# Designing a nanobody against RsbW

The target is the serine-protein kinase RsbW from Cytophagales; the sequence used may cover only one domain. The binding site lies mostly on β-strands, where hydrophobic side chains sit among charged and polar ones, and extends into nearby loops.

Target sequence: MKYSIKVPCCKSKLKTIRSFVDDTLGQYIISDIDLNMLVLAVDEVCANLIVHADKENHLSEECIVLNILVRKNTIVFEVIDFKDHGFDFSNYQEPKLDDLIKSRRKGGLGLMLVRRIMDDVEFKTTNSLNVCRMVKKMPVVNA

Starting nanobody: QVQLQESGGGLVQAGGSLRLSCAASGNTDDVMVYGWYRQAPGKEREFVAAIINGKITHYADSVKGRFTISRDNAKNTVYLQMNSLKPEDTAVYYCASNFGDYWGQGTQVTVSS

Structure prediction before any mutation:
């Protein structure tokens, strides 16, 4: 099953993204703990994109697309940011010790949380697009 | 394990139109995104348009209002309708799935002034 939503890139839309994940996965037999962890991971990635867009003095007209692909034993999340040119997901990796000490005001721990929740996290960046693909391996049964 | 085959390229005068096709085959059930990219001689490959879940579309600024991406789900085919073509649109056009997991071979579009 394939699910998609497109929202403006602004902080007020994080609730819409969280509700979309919750409503979509609520159709399946998934524990509350697992569901909340998946929502948290997606929320962290989307919030990071929105914070970066805000720093670039950029606007609510920019779009985030969230894709959810539900398979028998796998859930795939893709977060797509169509505004692009200043943000590079390569800086979203776990900080090196030196960087963590010097840049304590950055939220590098958020990506560590995403990588603990998800079985795989892949980033793709082009001139016009940022894509974060997250895979969770778990049994998925219709409710 | 997705194969993509482009067609519909050619030579056209400025102001003209072309429609590109991308036939997808193989394990397409998991493909969420189809896109068009282009590469002019001596330049990097650049994004043109994407269609997500057969419904949500996005375009590069340089083609907005002139190009339309669409999908025929029954035929597993993605189209790029290109109107008001400019010499700057001259390039090899590539179809891609999931932002470049799989690529087609490309089709040449040449726009003469």
């Amino acid at each position: 099953m394939k699910y998609s939503i497109k929202v403006p890139c602004c902080k007020s839309k994080l609730k819409t993204i969280r509700s979309f994940v919750d409503d979509t996965l609520g159709q399946y037999i998934i524990s509350d703990i697992d569901l909340n962890m998946l929502v948290l991971a997606v929320d962290e990635v989307c919030a990071n994109l929105i914070v970066h867009a805000d720093k670039e003095n950029h606007l609510s007209e920019e779009c985030i697309v969230l894709n959810i692909l539900v398979r028998k034993n796998t859930i795939v999340f893709e977060v797509i940011d169509f505004k692009d040119h200043g943000f590079d997901f390569s800086n979203y990796q776990e900080p090196k010790l030196d960087d963590l000490i010097k840049s304590r005001r950055k939220g590098g721990l958020g990506l560590m949380l995403v990588r603990r929740i998800m079985d795989d996290v892949e980033f793709k960046t082009t001139n016009s697009l940022n894509v974060c693909r997250m895979v969770k391996k778990m049994p998925v049964v219709n409710a | 394990q997705v194969q993509l085959q482009e067609s519909g390229g050619g030579l056209v005068q400025a102001g003209g139109s072309l429609r590109l096709s991308c036939a997808a085959s193989g394990n397409t059930d998991d493909v969420m995104v189809y896109g068009w990219y282009r590469q002019a001689p001596g330049k990097e490959r650049e994004f043109v348009a994407a269609i997500i879940n057969g419904k949500i579309t996005h375009y590069a600024d340089s083609v907005k209002g002139r190009f339309t991406i669409s999908r025929d789900n029954a035929k597993n085919t993605v189209y790029l309708q290109m109107n008001s073509l400019k010499p700057e649109d001259t390039a090899v056009y590539y179809c891609a799935s999931n932002f470049g997991d799989y690529w087609g071979q490309g089709t040449q579009v040449t726009v003469s002034s």

Residues are numbered sequentially along each chain, not by an antibody scheme. Every structure and binding outcome here is computed rather than measured.

In the starting model, the binder's CDR1 meets target Lys2, Asn67, Leu69 and Arg71. CDR2 covers target Ser4 to Lys6, Val65 and Phe82, while CDR3 reaches target Ile80, Leu129, Val131 and the basic pair Lys124 and Arg133. Each mutant is made from, and compared with, the best design so far.

## Phenylalanine in place of Ile52, aspartate in place of Thr57

This pair of CDR2 changes is disfavored by the calculation. Ile52 originally rests against target Val65 and Phe82, and Thr57 makes a backbone hydrogen bond to target Lys6. The mutant cannot be placed reliably on the target, and neither change can be blamed separately.

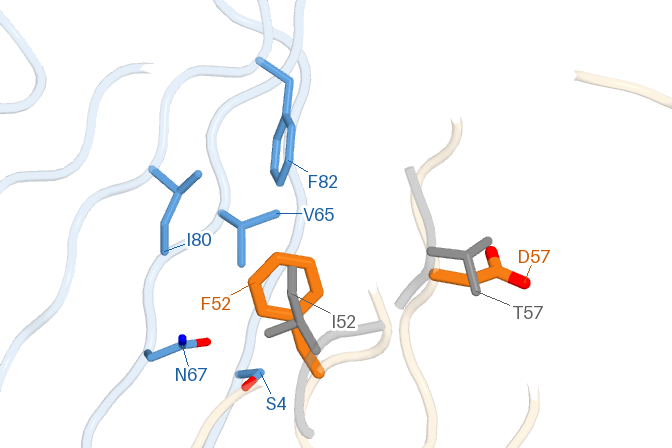
Phenylalanine in place of Ile52 and aspartate in place of Thr57, with old side chains gray, new ones orange, and target residues including Val65 and Phe82 blue. Here and below, any dashes link polar atoms that lie close in one sampled model; the text counts only contacts that most of the models share.

## Glycine in place of Met32

Glycine at this CDR1 position is expected to reduce affinity. Methionine lies against target Lys2 and Asn67, and without it no dependable binding geometry emerges. Glycine both removes the side chain and loosens the backbone, and either effect could matter.

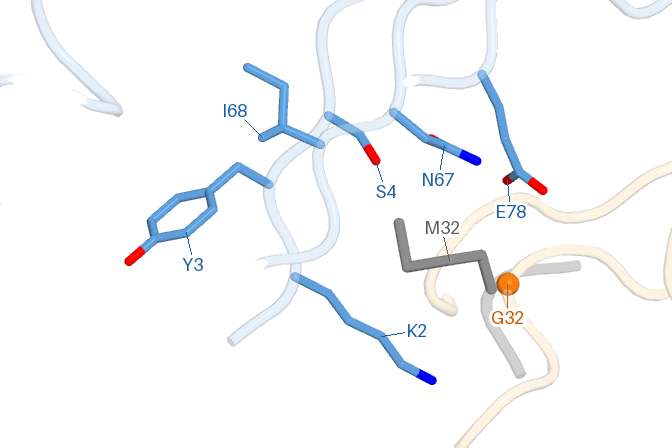
Glycine in place of Met32, with target Lys2, Asn67 and Glu78.

## Tyrosine in place of His58

The calculation strongly disfavors tyrosine here. His58, in CDR2, packs against target Phe82, whereas the mutant's placement is uncertain. Tyrosine often pairs well with phenylalanine, but its larger ring and hydroxyl may not fit this space.

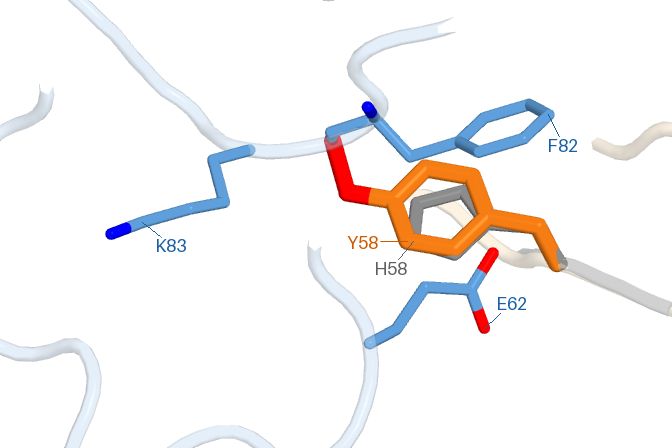
Tyrosine in place of His58, with target Glu62, Phe82 and Lys83.

## Arginine in place of Ile52, glutamate in place of Asp101

Together, these changes are expected to reduce affinity sharply. Ile52 normally touches hydrophobic target residues, and Asp101 in CDR3 forms salt bridges with target Lys124 and Arg133. The mutant yields no trustworthy complex. Arginine may bring charge onto a nonpolar patch, and the longer glutamate may misalign the bridges, but their effects cannot be separated.

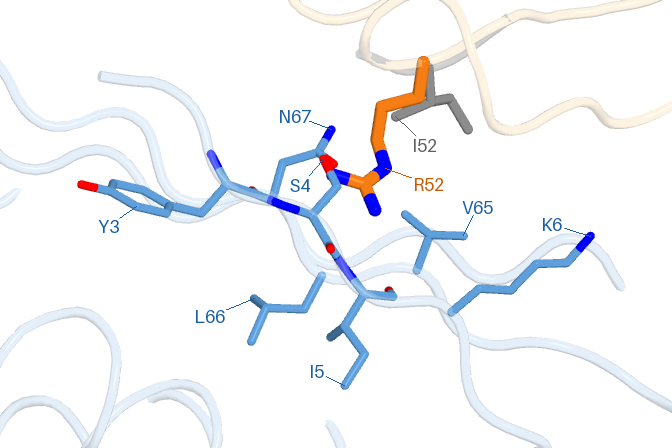
Arginine in place of Ile52, laid onto the earlier design's pose, with target Ser4, Val65 and Asn67.

## Aspartate in place of Lys55

This charge reversal in CDR2 is favored by the calculation, and Asp55 is carried forward. Neither lysine nor aspartate makes a lasting contact with the target, so contacts do not explain the gain. A longer-range attraction to target Lys2 and Lys6 is one possibility.

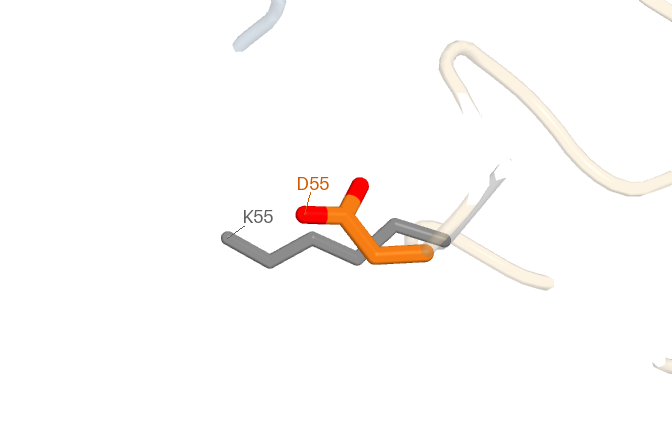
Aspartate in place of Lys55, with no target residue near enough to draw.

## Glutamine in place of Val31

Predicted affinity is about the same with glutamine, so valine stays. In the best design so far, this CDR1 valine only grazes target Lys2; glutamine makes a backbone hydrogen bond to it. A close approach of like charges, binder Arg71 and target Lys2, also disappears. Tidier contacts need not improve the overall prediction.

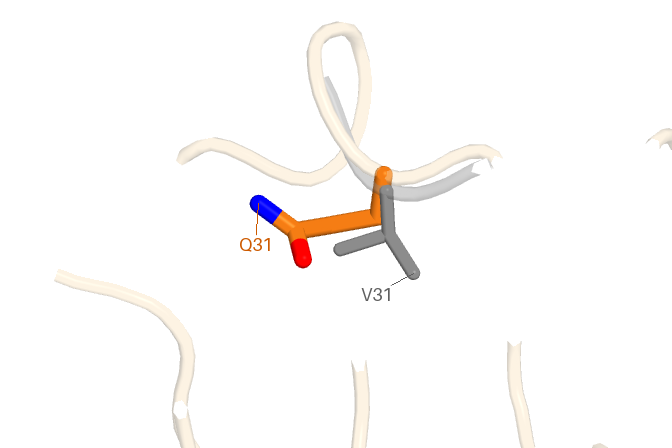
Glutamine in place of Val31, with no target residue within drawing range.

## Arginine in place of Ile56

Arginine at this CDR2 position is strongly disfavored. Isoleucine lies along target Ser4, Ile5 and Lys6, but the mutant has no well-defined binding mode. Plausibly, a long, positive side chain packs poorly on this strand and is repelled by target Lys6.

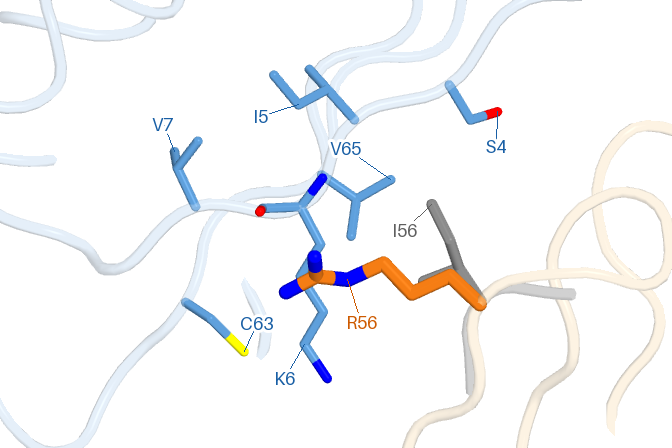
Arginine in place of Ile56, superimposed on the earlier design's pose, with target Ser4, Ile5 and Lys6.

## Leucine in place of Ile52

Exchanging isoleucine for its isomer is expected to reduce affinity. Isoleucine reaches both target Val65 and Phe82, while leucine keeps only Val65. Elsewhere, binder Met32 and Phe47 gain packing, but Asp29 loses its backbone hydrogen bond to target Lys2, and Asp30 and Asn53 lose contacts too. Side-chain shape appears to matter here as well as hydrophobicity.

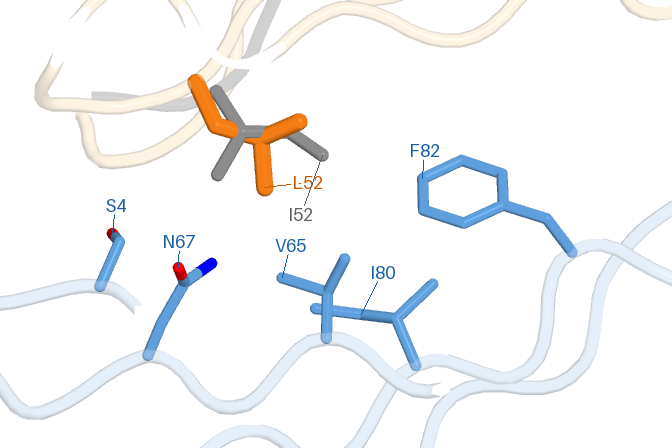
Leucine in place of Ile52, with target Val65 and Phe82.

## Leucine in place of Val33

The calculation disfavors leucine at this CDR1 position. Valine brushes target Asn67, and leucine touches target Ile80 and Phe82 just as lightly. Although binder Met32, Tyr37 and Phe47 gain packing, Asp30 loses contact with target Leu69 and Asp101 loses its salt bridge to target Arg133. The extra bulk may shift how the binder sits.

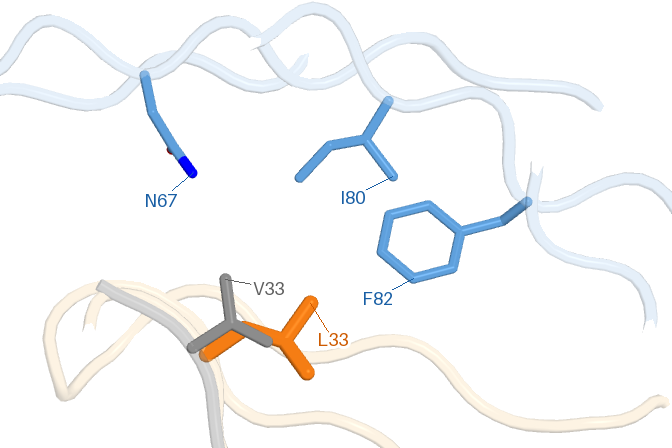
Leucine in place of Val33, with target Asn67, Ile80 and Phe82.

## Tyrosine in place of Ile52

A large drop in affinity is expected with tyrosine. Isoleucine's fit against target Val65 and Phe82 gives way to an unreliable model of the complex. Taken with the leucine mutant, this suggests a patch suited to a compact, β-branched side chain.

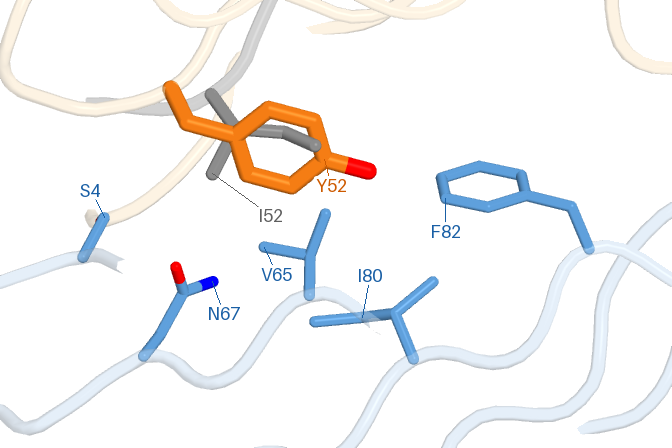
Tyrosine in place of Ile52, with target Val65, Ile80 and Phe82.

## Serine in place of Asp29

Serine is neither clearly favored nor disfavored, and Asp29 remains in CDR1. Both residues make a backbone hydrogen bond to target Lys2, which may be why the side chain matters little. Binder Phe47 gains contact with target Phe82, without evident benefit.

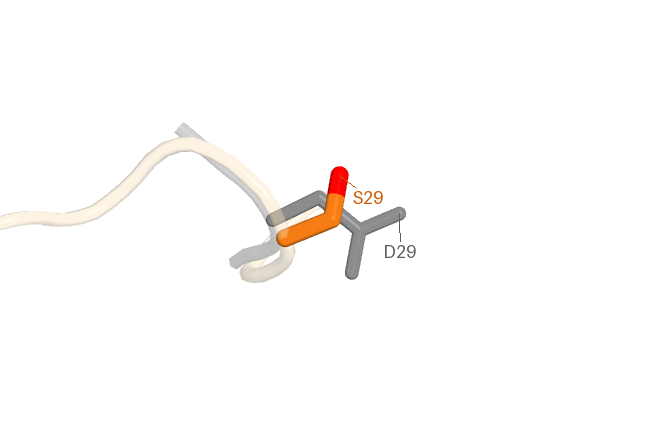
Serine in place of Asp29, with no target residue close enough to show.

## Histidine in place of Tyr59

Histidine is expected to enhance affinity, and it joins Asp55 in the best design so far. The CDR2 tyrosine only skims target Asp84, and histidine has no persistent partner. Binder Asn98 gains a backbone hydrogen bond to target Lys124, while Thr57 loses its bond to target Lys6, and Asn53 and Ile56 lose some packing. These mixed shifts offer no clear explanation.

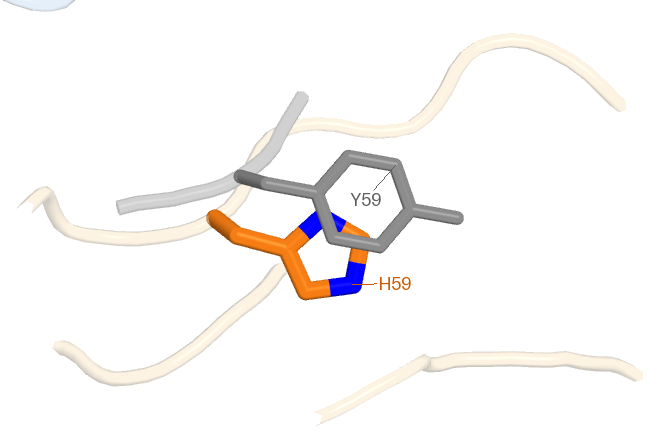
Histidine in place of Tyr59, with no target residue near enough to appear.

## Proline in place of Asp101

Proline is heavily disfavored by the calculation. Aspartate pairs with target Lys124 and Arg133, whereas proline hardly reaches Lys124. Binder Asn98 also loses its backbone hydrogen bond to that lysine, although Ile56 and Thr57 recover contacts. Loss of the negative charge is a likely cause, and proline's constrained backbone may contribute.

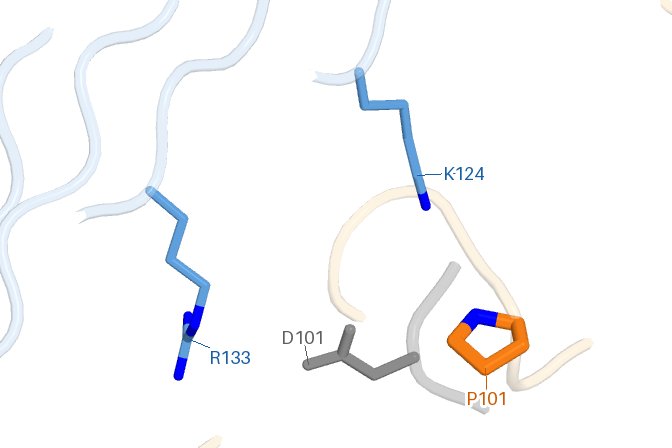
Proline in place of Asp101, with target Lys124 and Arg133.

## Isoleucine in place of Thr28, tryptophan in place of Phe99

The calculation favors this mutant, and both changes are kept. Position 28 in CDR1 has no stable target contact before or after. In CDR3, Phe99 sits on target Ile80, Leu129 and Val131. Tryptophan retains these partners, extends to target Phe82, hydrogen-bonds to target Glu78 and makes a backbone hydrogen bond to target Lys124. Binder Thr57 also regains its bond to target Lys6.

An indole offers a broad nonpolar face and an NH donor, which suits a hydrophobic patch bordered by an acid. Still, neither change is tested alone, so the gain belongs to the pair.

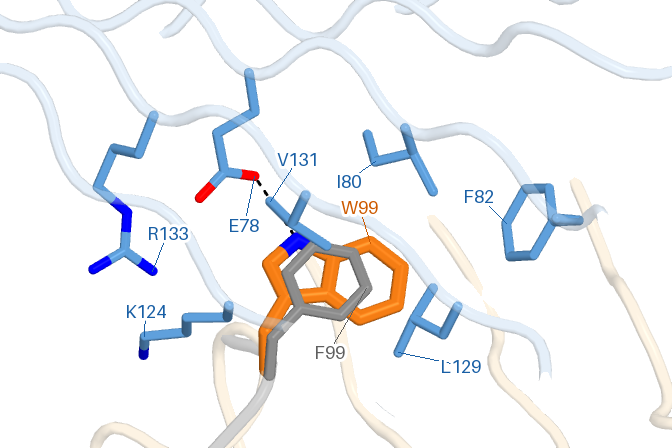
Tryptophan in place of Phe99, with target Glu78, Ile80, Phe82, Leu129 and Val131.

## Glutamine in place of Gly100

Glutamine here in CDR3 is expected to reduce affinity greatly. Glycine makes only glancing contact with target Lys124, and glutamine adds similarly faint contacts with target Thr126 and Leu129. Binder Asp61 also comes near the like-charged target Asp84. The contacts explain little of so large a loss; glycine may permit a loop shape that positions Trp99 and Asp101.

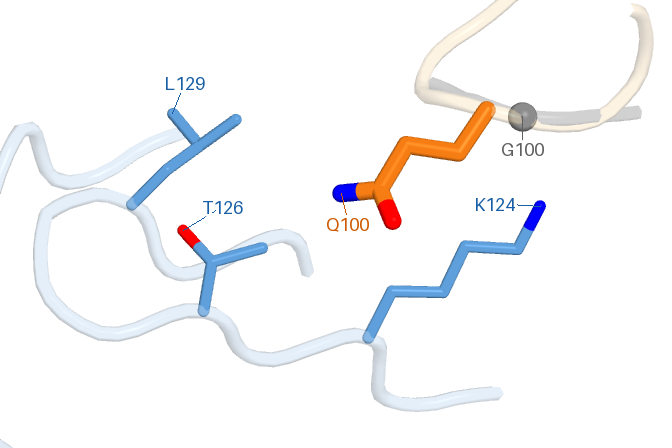
Glutamine in place of Gly100, with target Lys124, Thr126 and Leu129.

## Serine in place of Trp99

The serine mutant is strongly disfavored. Of tryptophan's hydrophobic partners, only target Val131 remains, and the hydrogen bonds to target Glu78 and Lys124 vanish. Binder Ile52 also loses target Phe82, and new contacts from Arg45 and His58 do not compensate. Serine is probably too small and polar to cover this patch.

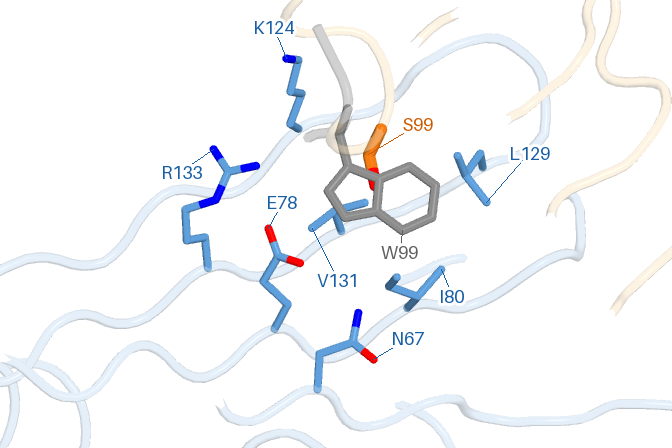
Serine in place of Trp99, with target Glu78, Ile80, Leu129 and Val131.

## Asparagine in place of Trp99

With asparagine, expected affinity again falls steeply. It too keeps only target Val131, and its amide does not reproduce tryptophan's bond to target Glu78. Despite added framework packing, binder Ile52 loses target Phe82 and Asn98 loses a backbone hydrogen bond to target Arg133. Hydrogen-bonding ability seems a poor substitute for a large aromatic surface.

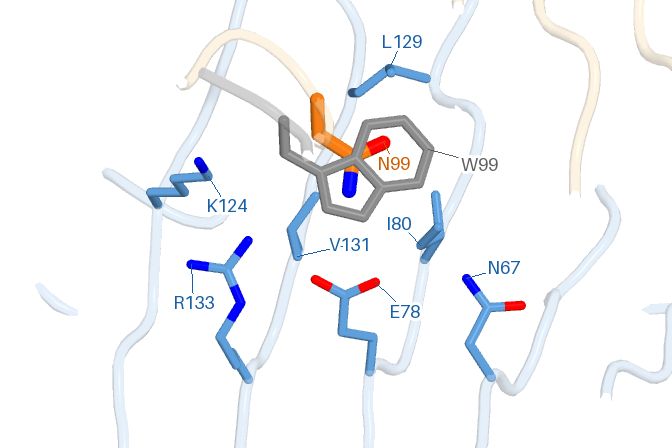
Asparagine in place of Trp99, with target Glu78, Ile80, Leu129 and Val131.

## The final design

The best design overall carries isoleucine in place of Thr28, aspartate in place of Lys55, histidine in place of Tyr59 and tryptophan in place of Phe99. The calculation strongly favors it over the start and predicts its interface with confidence.

Final sequence: QVQLQESGGGLVQAGGSLRLSCAASGNIDDVMVYGWYRQAPGKEREFVAAIINGDITHHADSVKGRFTISRDNAKNTVYLQMNSLKPEDTAVYYCASNWGDYWGQGTQVTVSS

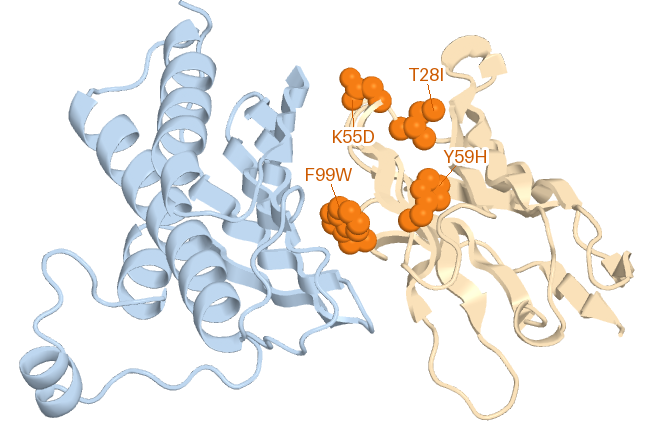
The whole final complex, with the target pale blue, the binder pale orange and side chains that differ from the start as orange spheres.

## What this target wants from a binder

The predictions favor a large aromatic residue at binder position 99, covering target Ile80, Leu129 and Val131; tryptophan also reaches target Phe82 and Glu78. Beside it, they favor glycine at 100 and aspartate at 101, the latter facing target Lys124 and Arg133.

In the other loops, they favor keeping Ile52 against target Val65 and Phe82, Ile56 along target Ser4 to Lys6, His58 against target Phe82, and Met32 against target Lys2 and Asn67. Binder Asp55 and His59 improve predicted affinity without steady contacts, so positions just outside the interface deserve attention.

The calculations argue against small polar residues at 99, glutamine at 100, proline at 101, glycine at 32, arginine at 56, and extra bulk at 33, 52 or 58. At position 52, even a hydrophobic side chain of the same size but different branching is disfavored.